Substitutions in an antibody against a MoaD/ThiS family protein

The target is a MoaD/ThiS family protein from Nitrososphaerota. The site is a largely hydrophobic patch of strands, bordered by loops that offer polar side chains and exposed backbone.

Target sequence: MMAVHEDSMIKVSVDYVALIADLMSKHREIIELPRGSSVKDLINKLVARSNGLKDILQEIGVIVIVNGLSSKSNKVLNDGDKVVLLPPASGG

Starting antibody Fv: VH: EVQLVESGGGVVQPGRSLRLSCAASGFSLSTSATHWVRQAPGRGLEWVAVIEVNEDDKHYVDSVKGRFTISRDNSKNTLYLQMNSLRAEDTAVYFCASRFFKDGKFYEYWGQGTLVTVSS VL: DIQMTQSPSSLSASVGDRVTITCRASQSINYNLNWYQQKPGKAPNLLIFAASYLQSGVPSRFSGSGSGTEFTLTISSLQPEDFAAYYCLQDGEDSHTFGQGTRLEIK

Structure prediction before any mutation:
Amino acid sequence: MMAVHEDSMIKVSVDYVALIADLMSKHREIIELPRGSSVKDLINKLVARSNGLKDILQEIGVIVIVNGLSSKSNKVLNDGDKVVLLPPASGG
Amino acid sequence: EVQLVESGGGVVQPGRSLRLSCAASGFSLSTSATHWVRQAPGRGLEWVAVIEVNEDDKHYVDSVKGRFTISRDNSKNTLYLQMNSLRAEDTAVYFCASRFFKDGKFYEYWGQGTLVTVSS
Amino acid sequence: DIQMTQSPSSLSASVGDRVTITCRASQSINYNLNWYQQKPGKAPNLLIFAASYLQSGVPSRFSGSGSGTEFTLTISSLQPEDFAAYYCLQDGEDSHTFGQGTRLEIK
């Protein structure tokens, strides 16, 4: 039972940049997800915890970078991944 | 100080193989995606391949699939490109590059390149 | 693969000029576009990532804009050191694609 539970979850580090850090009231946190979860699954989990992030995603979008690489919503995350959330820059 | 240094280039005949190396210092290749990019003489840049932090996640430009293999040895902090069945159109300077996020900033580093010439 | 069409292919300009270079993607890449500068015999240098974010250490006269399929690099007042080749790179899918490049030459 214990080994199956640990094998079923991953932990990712999420950094929040600029106004996203303000909305989340922190710069970084560790998020636990089921193994096989995608960037989309991560975003959905974060949106469920923050109406501010939900609003930003709907209004202007959010840029997601995983381990220094721009990432699509369907990218599968792995244990220990470092995710960075950026807002689209103004004037851009 | 951060450095990426490519090596292993040279002159080879079509159909032969070469292995390129990219030795990293000042940061760990195990923490970021790392790329090979090439530039034929007098031509533009062409992305060749990437290996992600998860070593099983590798992607290639179509023209090299089945012939080139990207890999990483974390204990030597070195990126490799195994190039098999070389063709004249593979003639280029080959660069390695890496981008990572640390302390609130993105960093991107490139090597100076190594020349591969494929000719009879 | 996503095709990147970069224009112009070459451009002559004078110090102090405002210069604009455009890249168009064959399908939407959202904000996944990077701009690079390359001087002869040297490796490329990142100028702009994520369409509009200025890389650390890059002069503020460089700016990027756009999303989706059309992107622009602007140099607001050209300096002698800016005469170089410029490339866009899409990283919005697994296989990445450079534009064909723009050679910026002194007039």

Antibody residues are marked VH or VL and numbered sequentially along each chain. All structures and outcomes here are computed, and none has been confirmed by experiment.

In the starting model, VH Phe101 and Phe106 and VL Tyr31, Ala50 and Tyr53 cover the strands. VH Glu52 pairs with target Lys75, while VL Asn32 and Asp91 hydrogen-bond to target Ser70. Each variant is compared with its parent sequence, the best design up to that point.

The first variant combines VH V53T and VL Y53M, and its predicted interaction with the target suffers greatly. In the parent, VH Val53 rests against target Asn67, while VL Tyr53 lies on target Leu86 and hydrogen-bonds to the backbone of Pro87. Methionine lacks both ring and hydroxyl, a plausible cost, but the variant has no reliable pose and either substitution could be responsible.

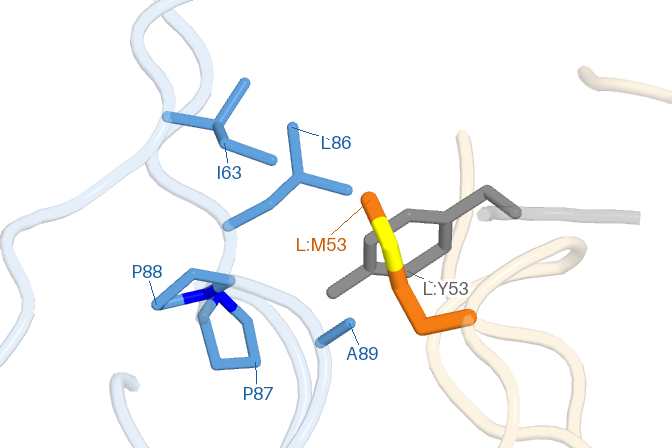
VL Y53M near target Leu86 and Pro87, with the old side chain gray, the new one orange and target residues blue. Dashes in these pictures mark polar contacts in a single prediction; only those that persist from model to model count as bonds in the text.

Taken together, VL S52P and D91R appear to disfavor predicted binding strongly. VL Ser52 only grazes target Ala89 and Gly92, whereas VL Asp91 bonds to target Ser70. Proline may strain its loop, and arginine reverses the charge and adds bulk, but the modelled complex is too uncertain to show which matters.

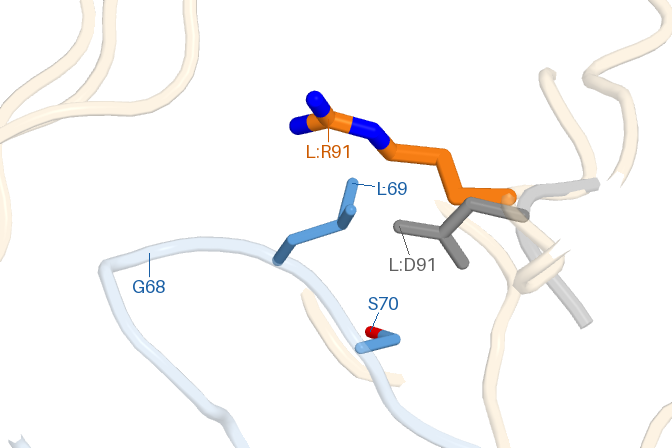
VL D91R, overlaid on the parent's pose, with target Gly68, Leu69 and Ser70.

VL D91H alone appears to impair modelled binding severely. With a ring replacing the carboxylate that bonded to target Ser70, the antibody can no longer be placed with confidence. This parent seems to depend on the aspartate's charge or shape.

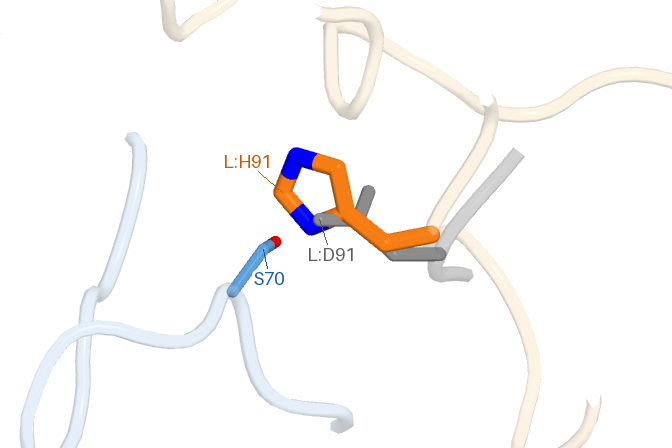
VL D91H beside target Ser70.

As a variant of the parent sequence, VH F101K is predicted to be a much weaker binder. The phenylalanine lies across target Asp15, Val17 and Val84. Lysine could in principle pair with that aspartate, yet no dependable pose emerges, suggesting that covering the valines matters more.

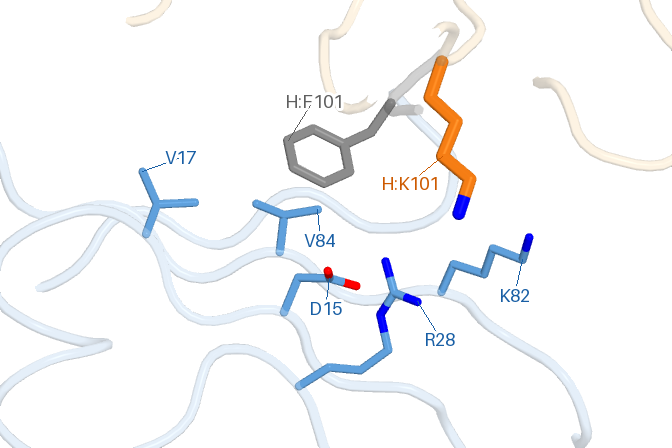
VH F101K, overlaid on the parent's pose, with target Asp15, Val17 and Val84.

The mutant with VH D57Y and VL Y31D is expected to bind far less avidly than the parent. VH Asp57 only skims target Lys75 and Asn78, but VL Tyr31 sits against target Ile63 and Pro88. A charge probably suits that nonpolar surface poorly, although the pose is uncertain and the two effects cannot be separated.

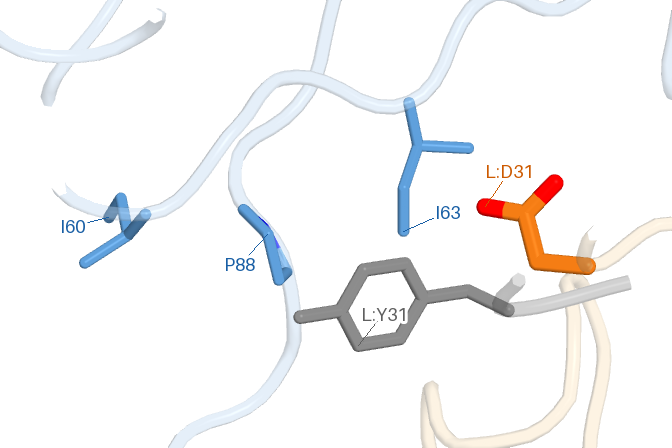
VL Y31D with target Ile60, Ile63 and Pro88.

Set against the parent sequence, the VH V53N and R99L variant is predicted to bind worse. VH Asn53 trades valine's packing against target Asn67 for hydrogen bonds to Asn67, Asp81 and the Gly80 backbone. VH Leu99, like the arginine, hardly reaches the target, and VH Phe106 gains contact with target Gly68. These contacts do not explain the decline, though new hydrogen bonds need not repay the cost of shedding water.

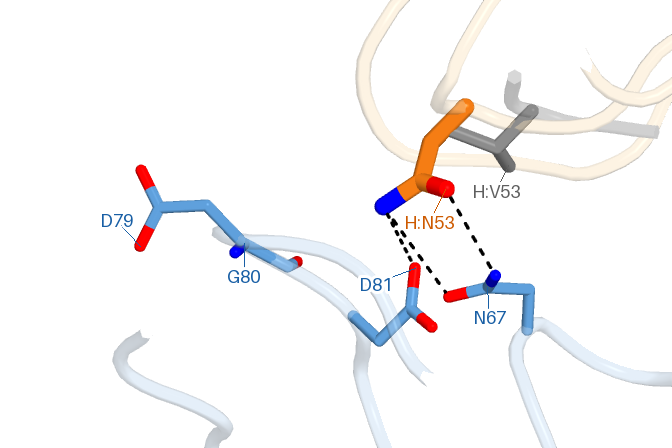
VH V53N with target Asn67, Gly80 and Asp81.

The predicted interaction between the target and the VH F101W variant benefits. Tryptophan keeps phenylalanine's contacts with target Asp15, Val17 and Val84 and adds a hydrogen bond to Asp15. Unlike lysine, its indole offers a donor together with a broad nonpolar face, which seems to suit this mixed surface. This variant becomes the parent sequence.

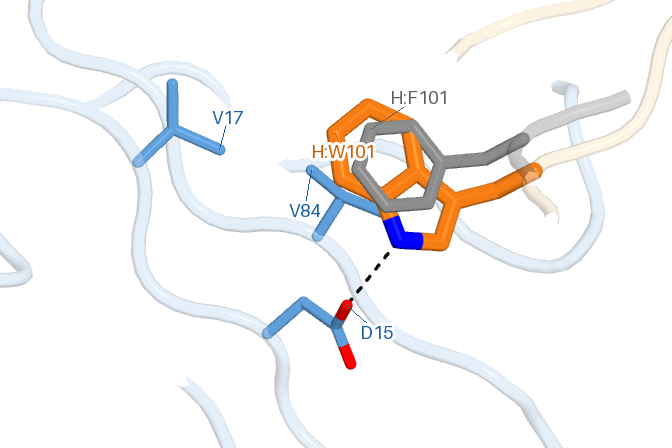
VH F101W with target Asp15, Val17 and Val84.

As a pair, VH R99Q and VL D91Y appear to disfavor modelled binding. VH Gln99 settles against target Gly68 and Leu69, engaging the loop more than arginine did. However, VL Tyr91 touches target Ser70 without the former hydrogen bond, and VH Phe106 loses contact with target Ile65. These losses may outweigh the added packing.

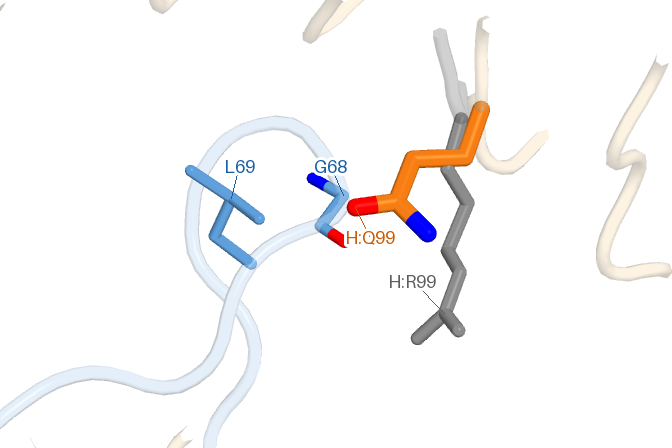
VH R99Q with target Gly68 and Leu69.

Combining VH D57L with VL D91N appears to impair predicted binding greatly. In the current parent, VH Asp57 forms a salt bridge with target Lys75, and VL Asp91 still bonds to target Ser70. Both negative charges disappear, and no trustworthy pose remains to show which is missed.

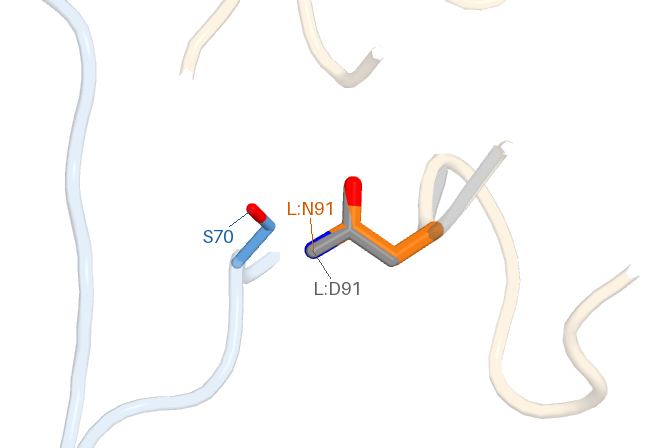
VL D91N, overlaid on the parent's pose, beside target Ser70.

As a single substitution, VL D91N gives a much weaker predicted binder. Asparagine is close to aspartate in size and could still bond to target Ser70, yet the model finds no convincing complex. This points to a need for the charge in this parent, and it could account for the preceding result too.

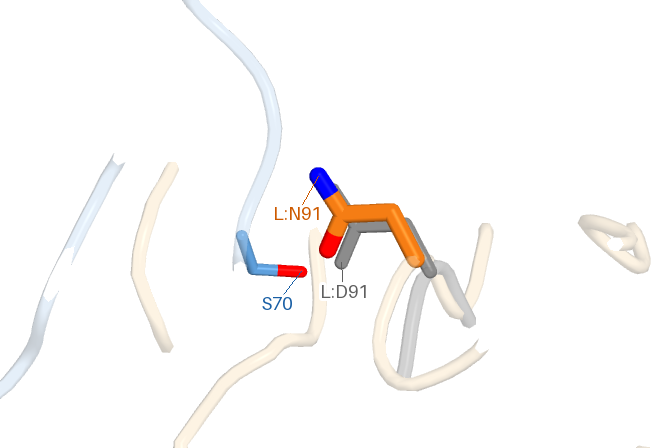
VL D91N beside target Ser70.

The VL Y31N, S52L and G92K mutant is expected to bind less avidly than the parent. VL Asn31 retains contact with target Ile63 and Pro88 and adds a bond to the latter's backbone. VL Leu52 presses more closely on target Ala89, while VL Lys92 loses glycine's faint contact with target Lys72. The missing tyrosine ring may matter, but the contacts give no clear explanation.

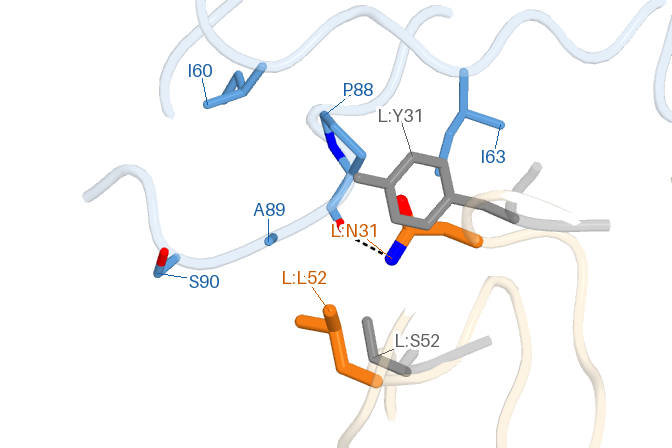
VL Y31N and S52L with target Ile63, Pro88 and Ala89.

With VL A50W, D91Q and E93N, the computed interaction suffers badly. The small VL Ala50 fits against target Ile63, where tryptophan may lack room, and VL Glu93 only brushes target Lys72. The pose is unreliable, and earlier variants suggest that losing VL Asp91 could be enough by itself.

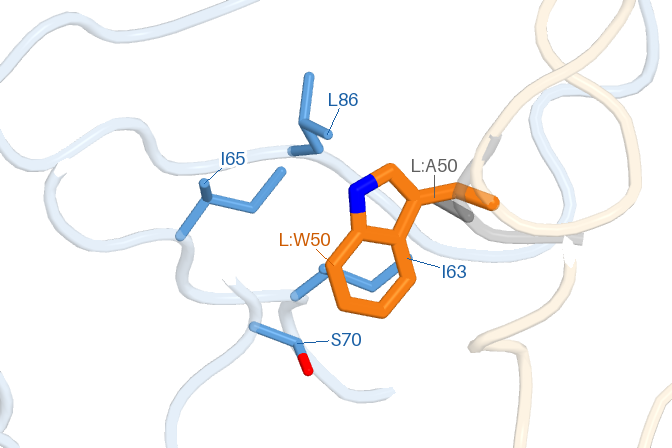
VL A50W with target Ile63, Ile65, Ser70 and Leu86.

Taken together, VH T31I, VH R99G and VL S52I appear to disfavor predicted binding strongly. The original residues make only glancing contacts, the VH pair around target Asn67 and VL Ser52 at target Ala89, which leaves the loss of a dependable pose unexplained. One possibility is that glycine loosens the loop carrying VH Trp101.

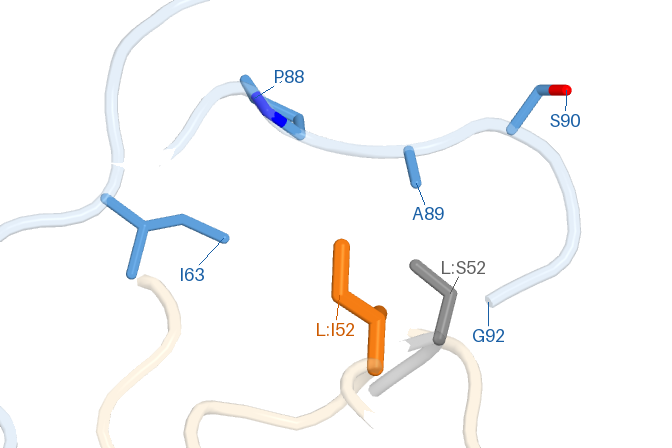
VL S52I with target Pro88, Ala89 and Ser90.

Pairing VH R99T with VL D91N appears to improve predicted binding. VH Thr99 hydrogen-bonds to the backbone of target Gly68, which arginine scarcely reached, while VL Asn91 keeps only a light touch on target Ser70. VH Trp101 gives up target Asp15 and gains the hydrophobic Ile65 and Leu86, and VH Phe106 exchanges target Ile65 for Gly68.

Because VL D91N alone fares so poorly in the same parent, VH R99T accounts for the reversal, although its effect alone is untested. The positions may be coupled: perhaps the aspartate balances the arginine's charge and becomes dispensable once the arginine is gone. Both substitutions enter the parent sequence.

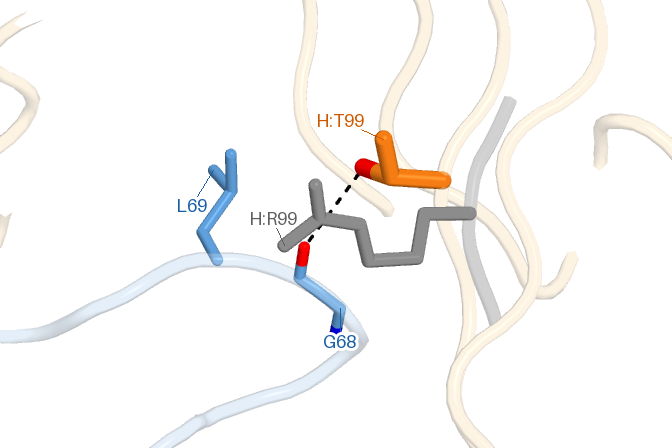
VH R99T with target Gly68 and Leu69.

Compared with this new parent, VL F49M is predicted to bind worse. This framework phenylalanine barely meets target Leu86, whereas methionine packs against it, so the contacts do not explain the result. The ring may help support the neighboring antibody loops.

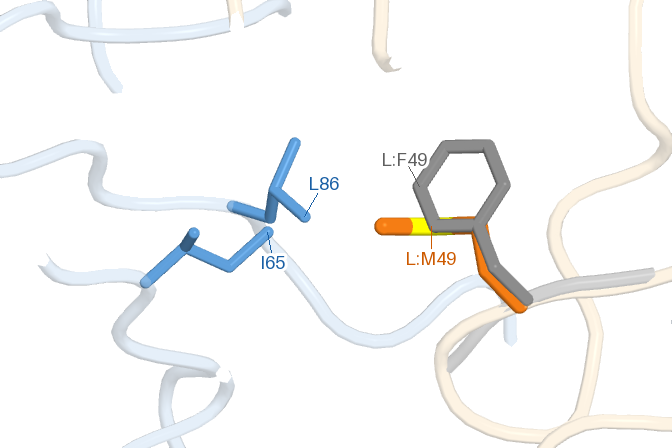
VL F49M with target Ile65 and Leu86.

The variant with VH T34M and VL N32G is predicted to be about as effective a binder as its parent. VH position 34 has no steady target contact before or after. VL Gly32 loses asparagine's hydrogen bond and packing with target Ser70, but VL Glu93 gains a salt bridge with target Lys72, which may compensate. Neither substitution is kept.

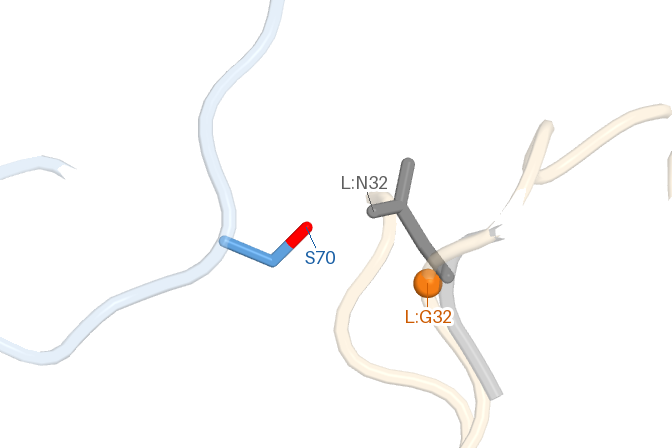
VL N32G beside target Ser70.

The mutant with VH S32A, VH D57L and VL N30G is expected to bind more avidly than the parent. VH Ala32 loses serine's faint contact with target Asn67, and VH Leu57 gives up the salt bridge to target Lys75, merely skimming it and Asn78. VL position 30 makes no lasting contact either way, and VH Phe106 leaves target Gly68. Lost contacts do not explain the gain, which might arise from loop shape. All three substitutions are kept.

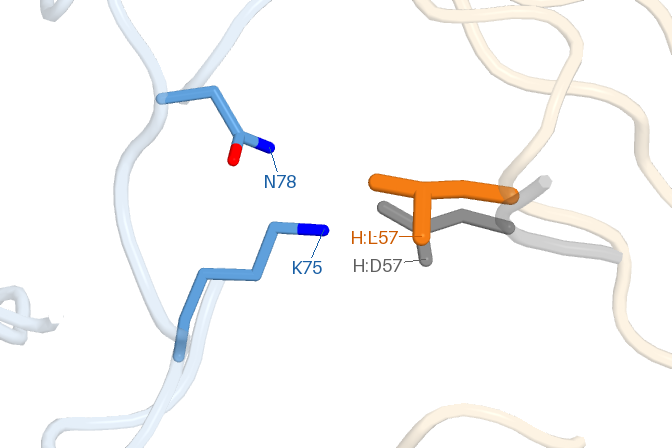
VH D57L with target Lys75 and Asn78.

This last variant is the best overall, carrying VH S32A, D57L, R99T and F101W with VL N30G and D91N. It is predicted to bind far better than the starting antibody, and its interface is modelled with confidence.

Final sequences: VH: EVQLVESGGGVVQPGRSLRLSCAASGFSLSTAATHWVRQAPGRGLEWVAVIEVNEDLKHYVDSVKGRFTISRDNSKNTLYLQMNSLRAEDTAVYFCASTFWKDGKFYEYWGQGTLVTVSS VL: DIQMTQSPSSLSASVGDRVTITCRASQSIGYNLNWYQQKPGKAPNLLIFAASYLQSGVPSRFSGSGSGTEFTLTISSLQPEDFAAYYCLQNGEDSHTFGQGTRLEIK

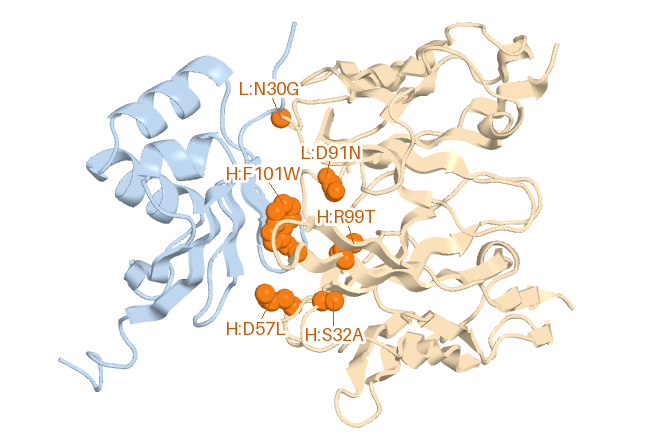
The final complex, with the target pale blue, the antibody pale orange and side chains that differ from the start as orange spheres.

The predictions favor aromatic cover for the target's hydrophobic strands. Tryptophan is the best residue tried at VH 101, where it ends up against target Val17, Ile65, Val84 and Leu86. VL Tyr31 and Tyr53 combine packing with bonds to the backbone of target Ile60 and Pro87, respectively, and a small VL Ala50 meets target Ile63. Along the target's loops, VH Val53 rests on Asn67, VH Ala33, Val50 and Glu52 contact Leu69, and that glutamate pairs with Lys75. None of these supporting positions is tested singly.

The predictions also favor a small polar threonine at VH 99, bonded to the target Gly68 backbone and accompanied by VL Asn91. In that setting, the salt bridge from VH 57 and the hydrogen bond from VL 32 seem dispensable. The changes to avoid, by these models, are lysine at VH 101, methionine at VL 49, and replacing VL Asp91 while VH Arg99 remains.